# Fitting a minibinder to the strand edge of an FMN reductase

A surface that mixes greasy and charged groups poses a chemical dilemma: covering hydrocarbon is favorable, but burying a polar group without a partner is costly. The target here, an NAD(P)H-dependent FMN reductase from Bacteroidota, offers such a mixture along a β-strand and its neighboring helices. The binder is a 63-residue miniprotein.

Target sequence: MKIVIILSAIREERKSQSLAIFLLNKMNERVSTELIDLQEINLPAFGTKLESHQNIEQIRHILIKSDGIIFISPEYHQTYTSTLKNMVEYYWAEFSKKPIGVVTTSAGKLGGVQASIHLQSLVLGLGAYPVPTRLLIPEIQNAFNEKNEPVNSDIEKNTEYFIDEFLDFAAVLYQDKRNKRVIS

Starting binder: SRIVAVIIRSEKLPNGNTRVTVIVIMVSPDGKDVTVDEYSAEARPGDDLVEVVRALIARARAR

Backbone model:
Amino acid sequence: MKIVIILSAIREERKSQSLAIFLLNKMNERVSTELIDLQEINLPAFGTKLESHQNIEQIRHILIKSDGIIFISPEYHQTYTSTLKNMVEYYWAEFSKKPIGVVTTSAGKLGGVQASIHLQSLVLGLGAYPVPTRLLIPEIQNAFNEKNEPVNSDIEKNTEYFIDEFLDFAAVLYQDKRNKRVIS
Amino acid sequence: SRIVAVIIRSEKLPNGNTRVTVIVIMVSPDGKDVTVDEYSAEARPGDDLVEVVRALIARARAR
Repeated sequence: MKIVIILSAIREERKSQSLAIFLLNKMNERVSTELIDLQEINLPAFGTKLESHQNIEQIRHILIKSDGIIFISPEYHQTYTSTLKNMVEYYWAEFSKKPIGVVTTSAGKLGGVQASIHLQSLVLGLGAYPVPTRLLIPEIQNAFNEKNEPVNSDIEKNTEYFIDEFLDFAAVLYQDKRNKRVIS
Repeated sequence: SRIVAVIIRSEKLPNGNTRVTVIVIMVSPDGKDVTVDEYSAEARPGDDLVEVVRALIARARAR
């Protein structure tokens, strides 16, 4: 089973990358997981004539091979980033019937709760299965110390709970798909 | 050539270290050739994995 984490962040917010790498490392203790940091990729605006077809195709191959997906987005204007929306616009069936978990962050106390709801609605719109358990990280600027470690046990415990719930959900769907492929 | 994907992996090693791998997918200017390069480093327990990732990405971009 293969999982892909997709990080959307703005240039000035770097602690979401600390969260993404923490999550990646914890996930890889249990399942093959890869991280795509959209800030490190130059995807053109959807609908422009000068788009790079090759980066779109390479991400497509990663999505096709994945058995589950995790979106990480900071909350801006009560929703997820334009960067994440732009990326998903390039794809159609590649998300279909996959478990997708949502992780949100905020500068304030609520951990991006509004963005998490909108992001789960996006997951449904992609024809995917939103994992009910979400991970909300409040005060992201203070959530990781100078060595990029979680500052308290609540962040660790909530992340581990999210991982457990995500993998339990993804494993059921993964096993069901394998059982249905016996006929040739 | 330009970078079209950066993929980050980590793997806990038997000695307790973590191998961090950054995979860079590049495309030639004409769009016909795809190359895949890997950059790796071992981090000891307690090392800053984010700084290791950032250093590997910086090495990839300098090429």

All structures and outcomes below come from computer prediction, not from experiments. Residues belong to the binder unless labelled as the target's.

## Step 1: V4→I

V4→I is predicted to be harmless, and the starting design remains the running best. On the first strand, isoleucine keeps valine's packing against target Q54 and N55 and adds a backbone hydrogen bond to the latter. V27 loses target Q54, perhaps offsetting that gain.

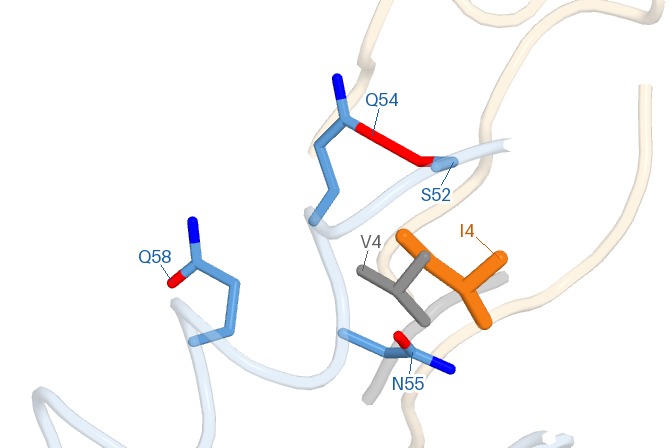
V4→I beside target Q54 and N55, with the old side chain gray, the new one orange and target residues blue. Throughout, dashed lines are the polar contacts of just the one model drawn; some don't hold up in repeat predictions, and the text doesn't count them.

## Step 2: I57→R

In silico, I57→R performs about as well as the running best and is not kept. This helix position still packs against target E40 and now forms a salt bridge with it. Nearby R54, however, lets go of target R14 and Q17, so the new charge pair may be only a trade.

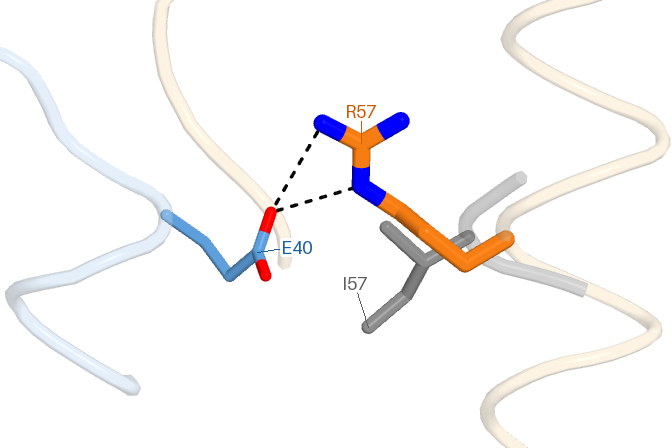
I57→R beside target E40.

## Step 3: V4→L/I7→P/R61→E

V4→L/I7→P/R61→E is expected to be a far weaker binder. No reliable pose emerges, and blame cannot be divided. Proline suits strands poorly and replaces a side chain resting on target E34 and I62, while glutamate turns the helix's salt bridge with target E40 into potential repulsion.

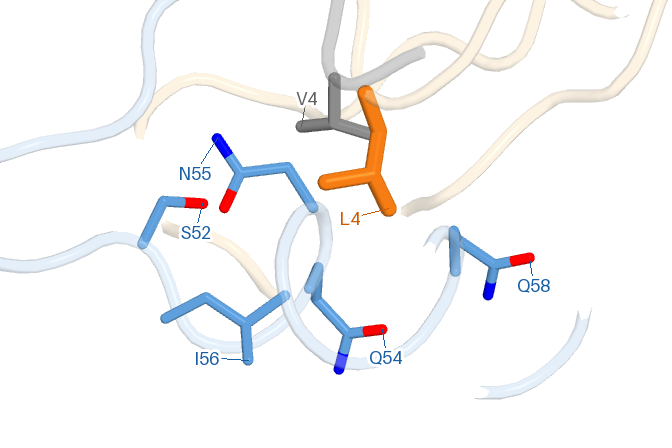
V4→L, overlaid on the earlier pose, near target Q54, N55 and I56.

## Step 4: A5→R/I7→G/V27→E

A5→R/I7→G/V27→E underperforms in silico, and its placement is uncertain. Glycine removes the side chain that met target E34 and I62. The other substitutions put charges where A5 grazed target I41 and where V27, on the second strand, lay against target Q54. Any of these could contribute.

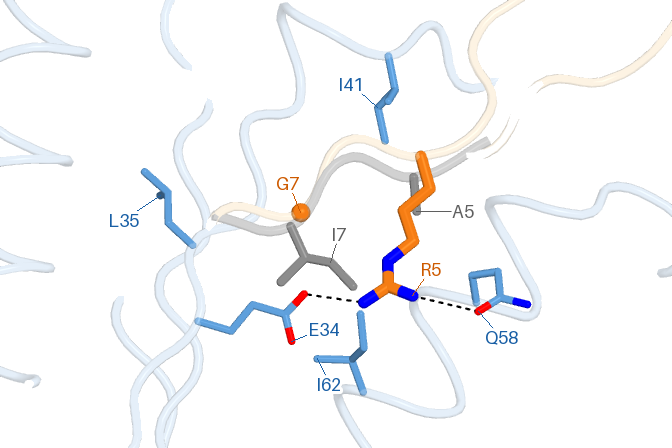
A5→R and I7→G near target E34, I41 and I62.

## Step 5: R9→M/L49→Q/R54→S

R9→M/L49→Q/R54→S is predicted to be very harmful, leaving no dependable binding geometry. Methionine removes a positive charge beside target E34. On the helix, L49's contact with target N25 passes to a polar residue, and serine probably cannot reach R54's hydrogen-bond partner, target Q17. The effects are inseparable here.

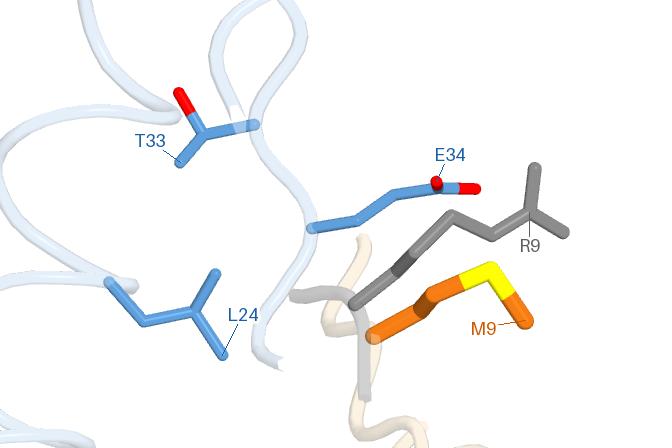
R9→M near target T33 and E34.

## Step 6: I8→R

On its own, I8→R makes for a much weaker binder in the prediction, with no settled pose. I8 nestles against target L24 and L35 while its backbone hydrogen-bonds to that of target L35, pairing the strands. Forcing a charge among these leucines likely disrupts both packing and pairing.

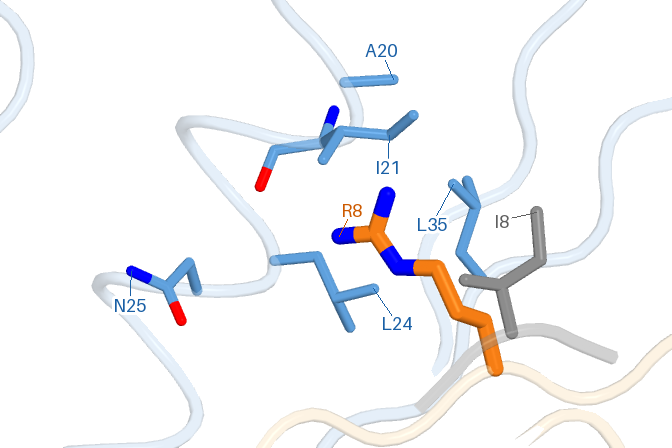
I8→R, overlaid on the earlier pose, near target I21, L24 and L35.

## Step 7: S10→K

S10→K underperforms badly in silico. Serine, further along the first strand, makes a backbone hydrogen bond to target N28, whereas the lysine variant cannot be placed with confidence. A long, charged side chain may be hard to accommodate near target L24.

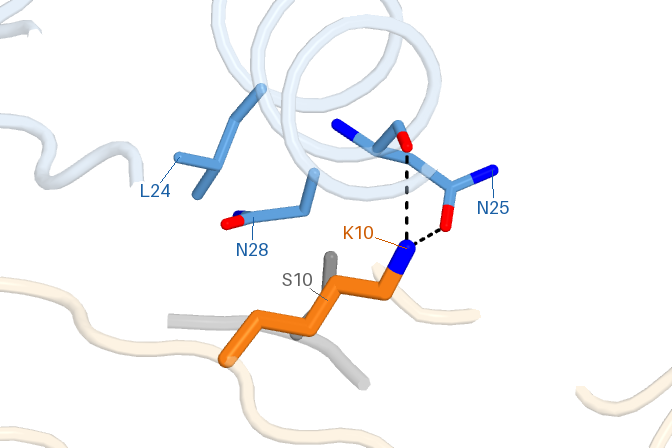
S10→K near target L24, N25 and N28.

## Step 8: R2→K

The prediction for R2→K is essentially no change, and it is not adopted. Arginine only brushes target S52, and lysine has no lasting partner. Exchanging positive residues at the rim apparently matters little.

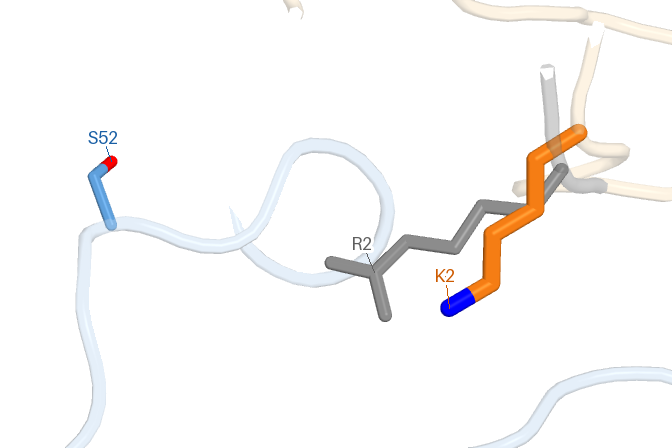
R2→K near target S52.

## Step 9: I8→K/I25→K/L49→F

Far weaker binding is expected from I8→K/I25→K/L49→F, which yields no trustworthy pose. A charge again replaces the isoleucine facing target L24 and L35, echoing step 6. But I25 and L49, which met target Q58 and N25 respectively, also change, so position 8 cannot take all the blame.

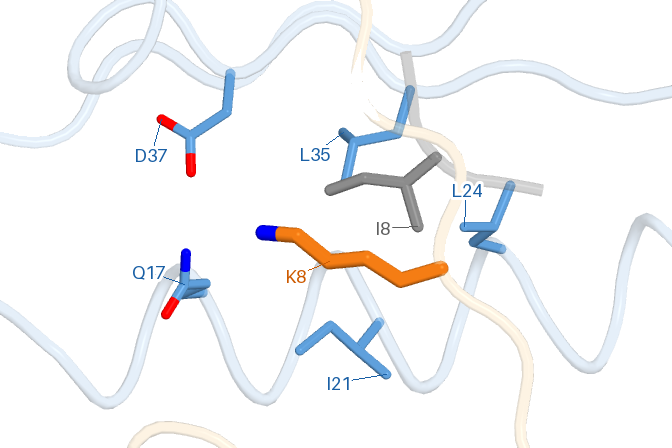
I8→K near target L24, L35 and D37.

## Step 10: V4→I/S10→L/V27→I

V4→I/S10→L/V27→I outperforms the starting design by a wide margin in silico and becomes the running best. L10 trades serine's backbone hydrogen bond for packing against target L24 and N25. I4 now meets target N42, L43 and N55, and I27 moves from target Q54 to target L50.

The whole binder shifts. V6 gains a backbone hydrogen bond with target D37, extending the strand pairing, although V6 loses target E40 and I7 loses target E34. Covering more hydrocarbon plausibly helps. V4→I alone was neutral, which suggests the other substitutions or the combination matter, but none can be credited individually.

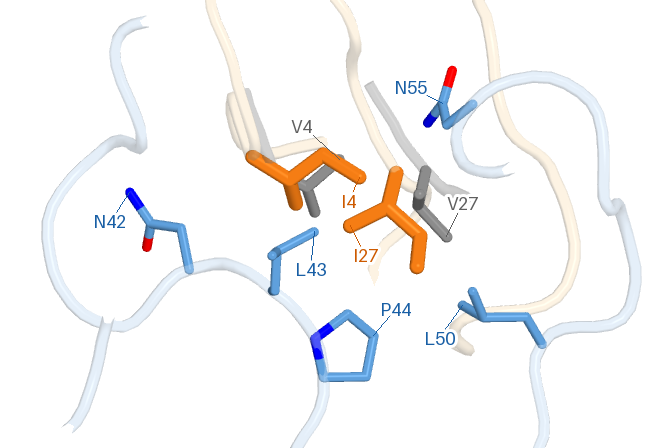
V4→I and V27→I near target N42, L43, L50 and N55, with the old binder overlaid on the new pose.

## Step 11: M26→R

M26→R is predicted to be helpful and joins the running best. Neither residue at this second-strand position holds a steady contact with the target, so the contacts offer no direct explanation. Elsewhere, V6 settles against target E40 and I41 and I7 regains target E34, while I3 and R61 release target Q39 and I25 releases target N55. The effect may come through how the binder sits.

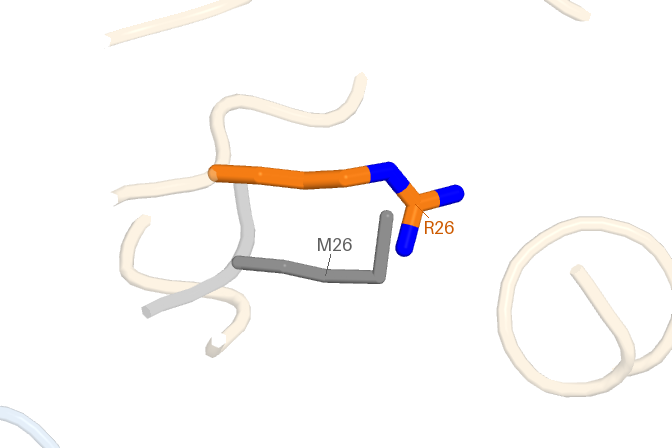
M26→R, with no target residue near enough to be drawn.

## Step 12: I3→K/L10→I/D48→E

I3→K/L10→I/D48→E is expected to be a much weaker binder than the running best. K3 picks up target S52, and I10 still touches target L24 and N25. In the loop before the helix, E48 rests on target K147 but lacks aspartate's hydrogen bond to target N148. V6 also loses its packing on target D37 and I41. These losses may outweigh the new contacts, though no substitution is isolated.

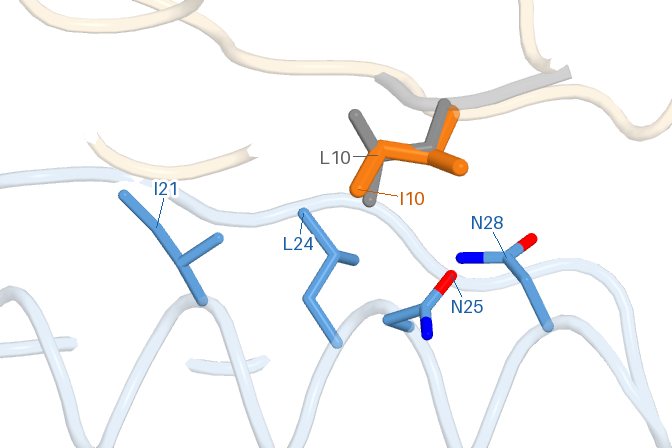
L10→I near target L24, N25 and N28.

## Step 13: V6→L/V50→A/I57→D

Taken together, V6→L/V50→A/I57→D is predicted to be harmless but no gain, so the running best stands. The pose shifts, with L6 keeping the backbone bond to target D37 while packing on target Q39. The smaller A50 gives up target S18 and I21, and D57 leaves target E40 for a salt bridge with target R11.

R61 loses target E40 too, but I4 pairs with the backbone of target Q39, and R54 hydrogen-bonds to target S18 and N148. Gains and losses seem to balance.

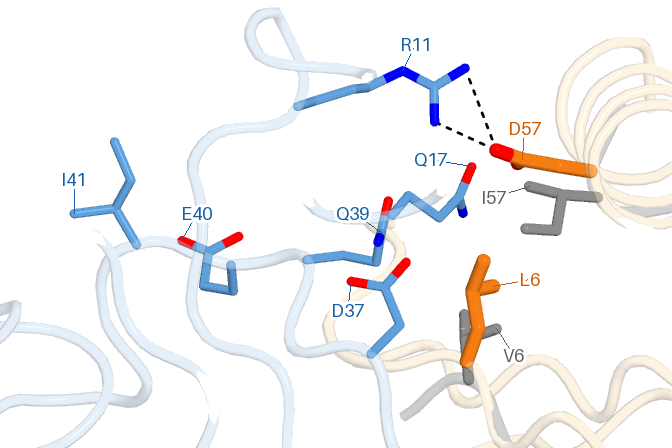
V6→L and I57→D near target R11, D37, Q39 and E40.

## Step 14: R9→H

The single substitution R9→H is predicted to be severely harmful. In the running best, arginine lies along target E34 and forms a salt bridge with it. Histidine, shorter and mostly neutral, instead hydrogen-bonds to the backbone of target T33, and V6 loses its pairing with target D37. The salt bridge may help hold the whole strand in place.

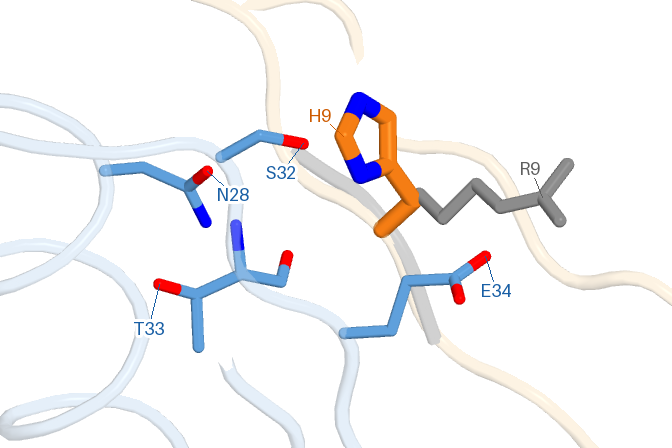
R9→H near target T33 and E34.

## Step 15: I4→E/I7→V/L10→V

In silico, I4→E/I7→V/L10→V underperforms heavily. E4 gains hydrogen bonds to target N55, where isoleucine had only skimmed nearby hydrophobic residues. Yet V7 no longer reaches target I62, V10 swaps target N25 for N28, and V6 loses packing on target D37 and I41. Shortened side chains may loosen the fit, though the new charge could also contribute.

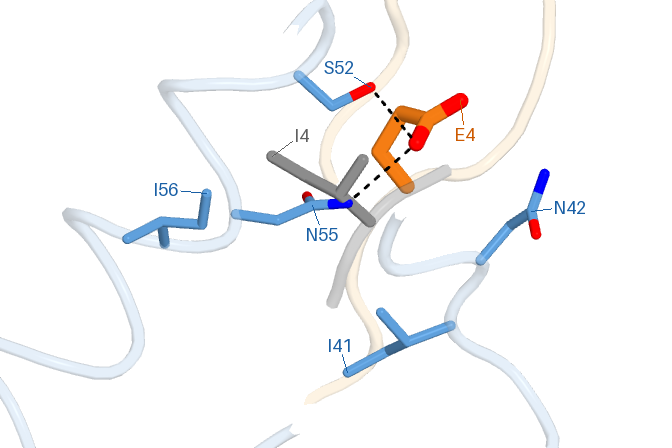
I4→E near target I41, N55 and I56.

## Step 16: L10→H

L10→H is expected to bind far more weakly. Histidine touches target L24 and N25 just as leucine does, so the contacts alone do not explain the drop. A flat, polar ring is probably a poorer match for target L24 than leucine's hydrocarbon.

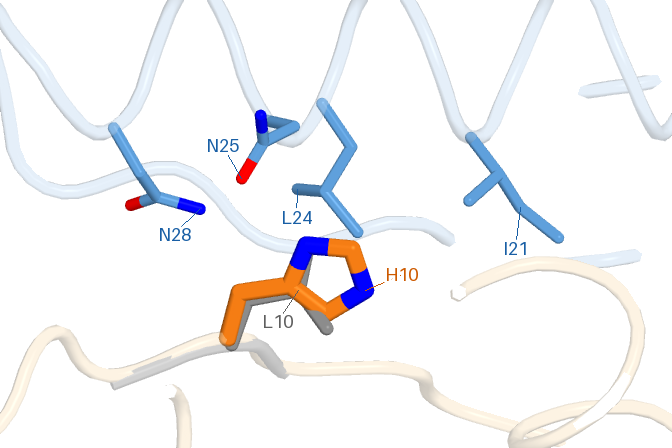
L10→H near target L24, N25 and N28.

## What this target wants

The overall best design comes from step 11 and carries V4→I/S10→L/M26→R/V27→I. It has a confidently modelled interface and is expected to be a far stronger binder than the start.

Final binder: SRIIAVIIRLEKLPNGNTRVTVIVIRISPDGKDVTVDEYSAEARPGDDLVEVVRALIARARAR

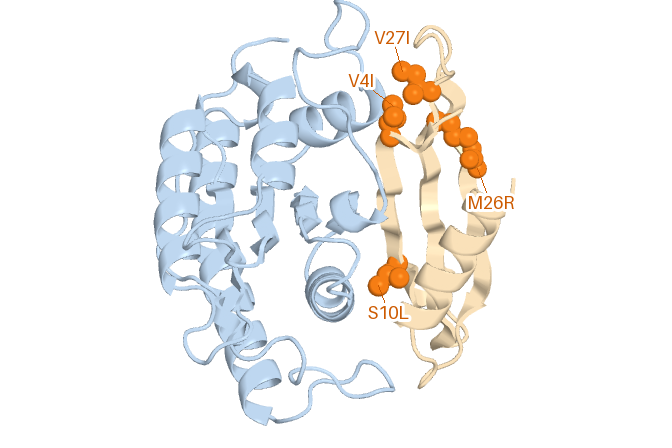
The final complex, with the target pale blue, the binder pale orange and side chains that differ from the start as orange spheres.

The predictions favor an edge strand whose backbone pairs with target L35 and D37 through positions 8 and 6. Its side chains should match their neighbors: isoleucine at 7 to reach target I62, isoleucine at 8 against target L24 and L35, arginine at 9 for target E34, and leucine at 10 over target L24 and N25. Arginine at 26 is also favored, apparently indirectly.

Beside the strand, D48 hydrogen-bonds to target N148, while the helix lays V50 and V53 on target I21 and offers R54 to target Q17 and R61 to target E40. Positions 2 and 57 look more forgiving, and one rearranged pose manages without some helix contacts.

The predictions most clearly disfavor a positive charge at 8, histidine at 9, and lysine or histidine at 10. Proline or glycine at 7 and β-branched residues at 10 are also suspect, though they appear only alongside other substitutions.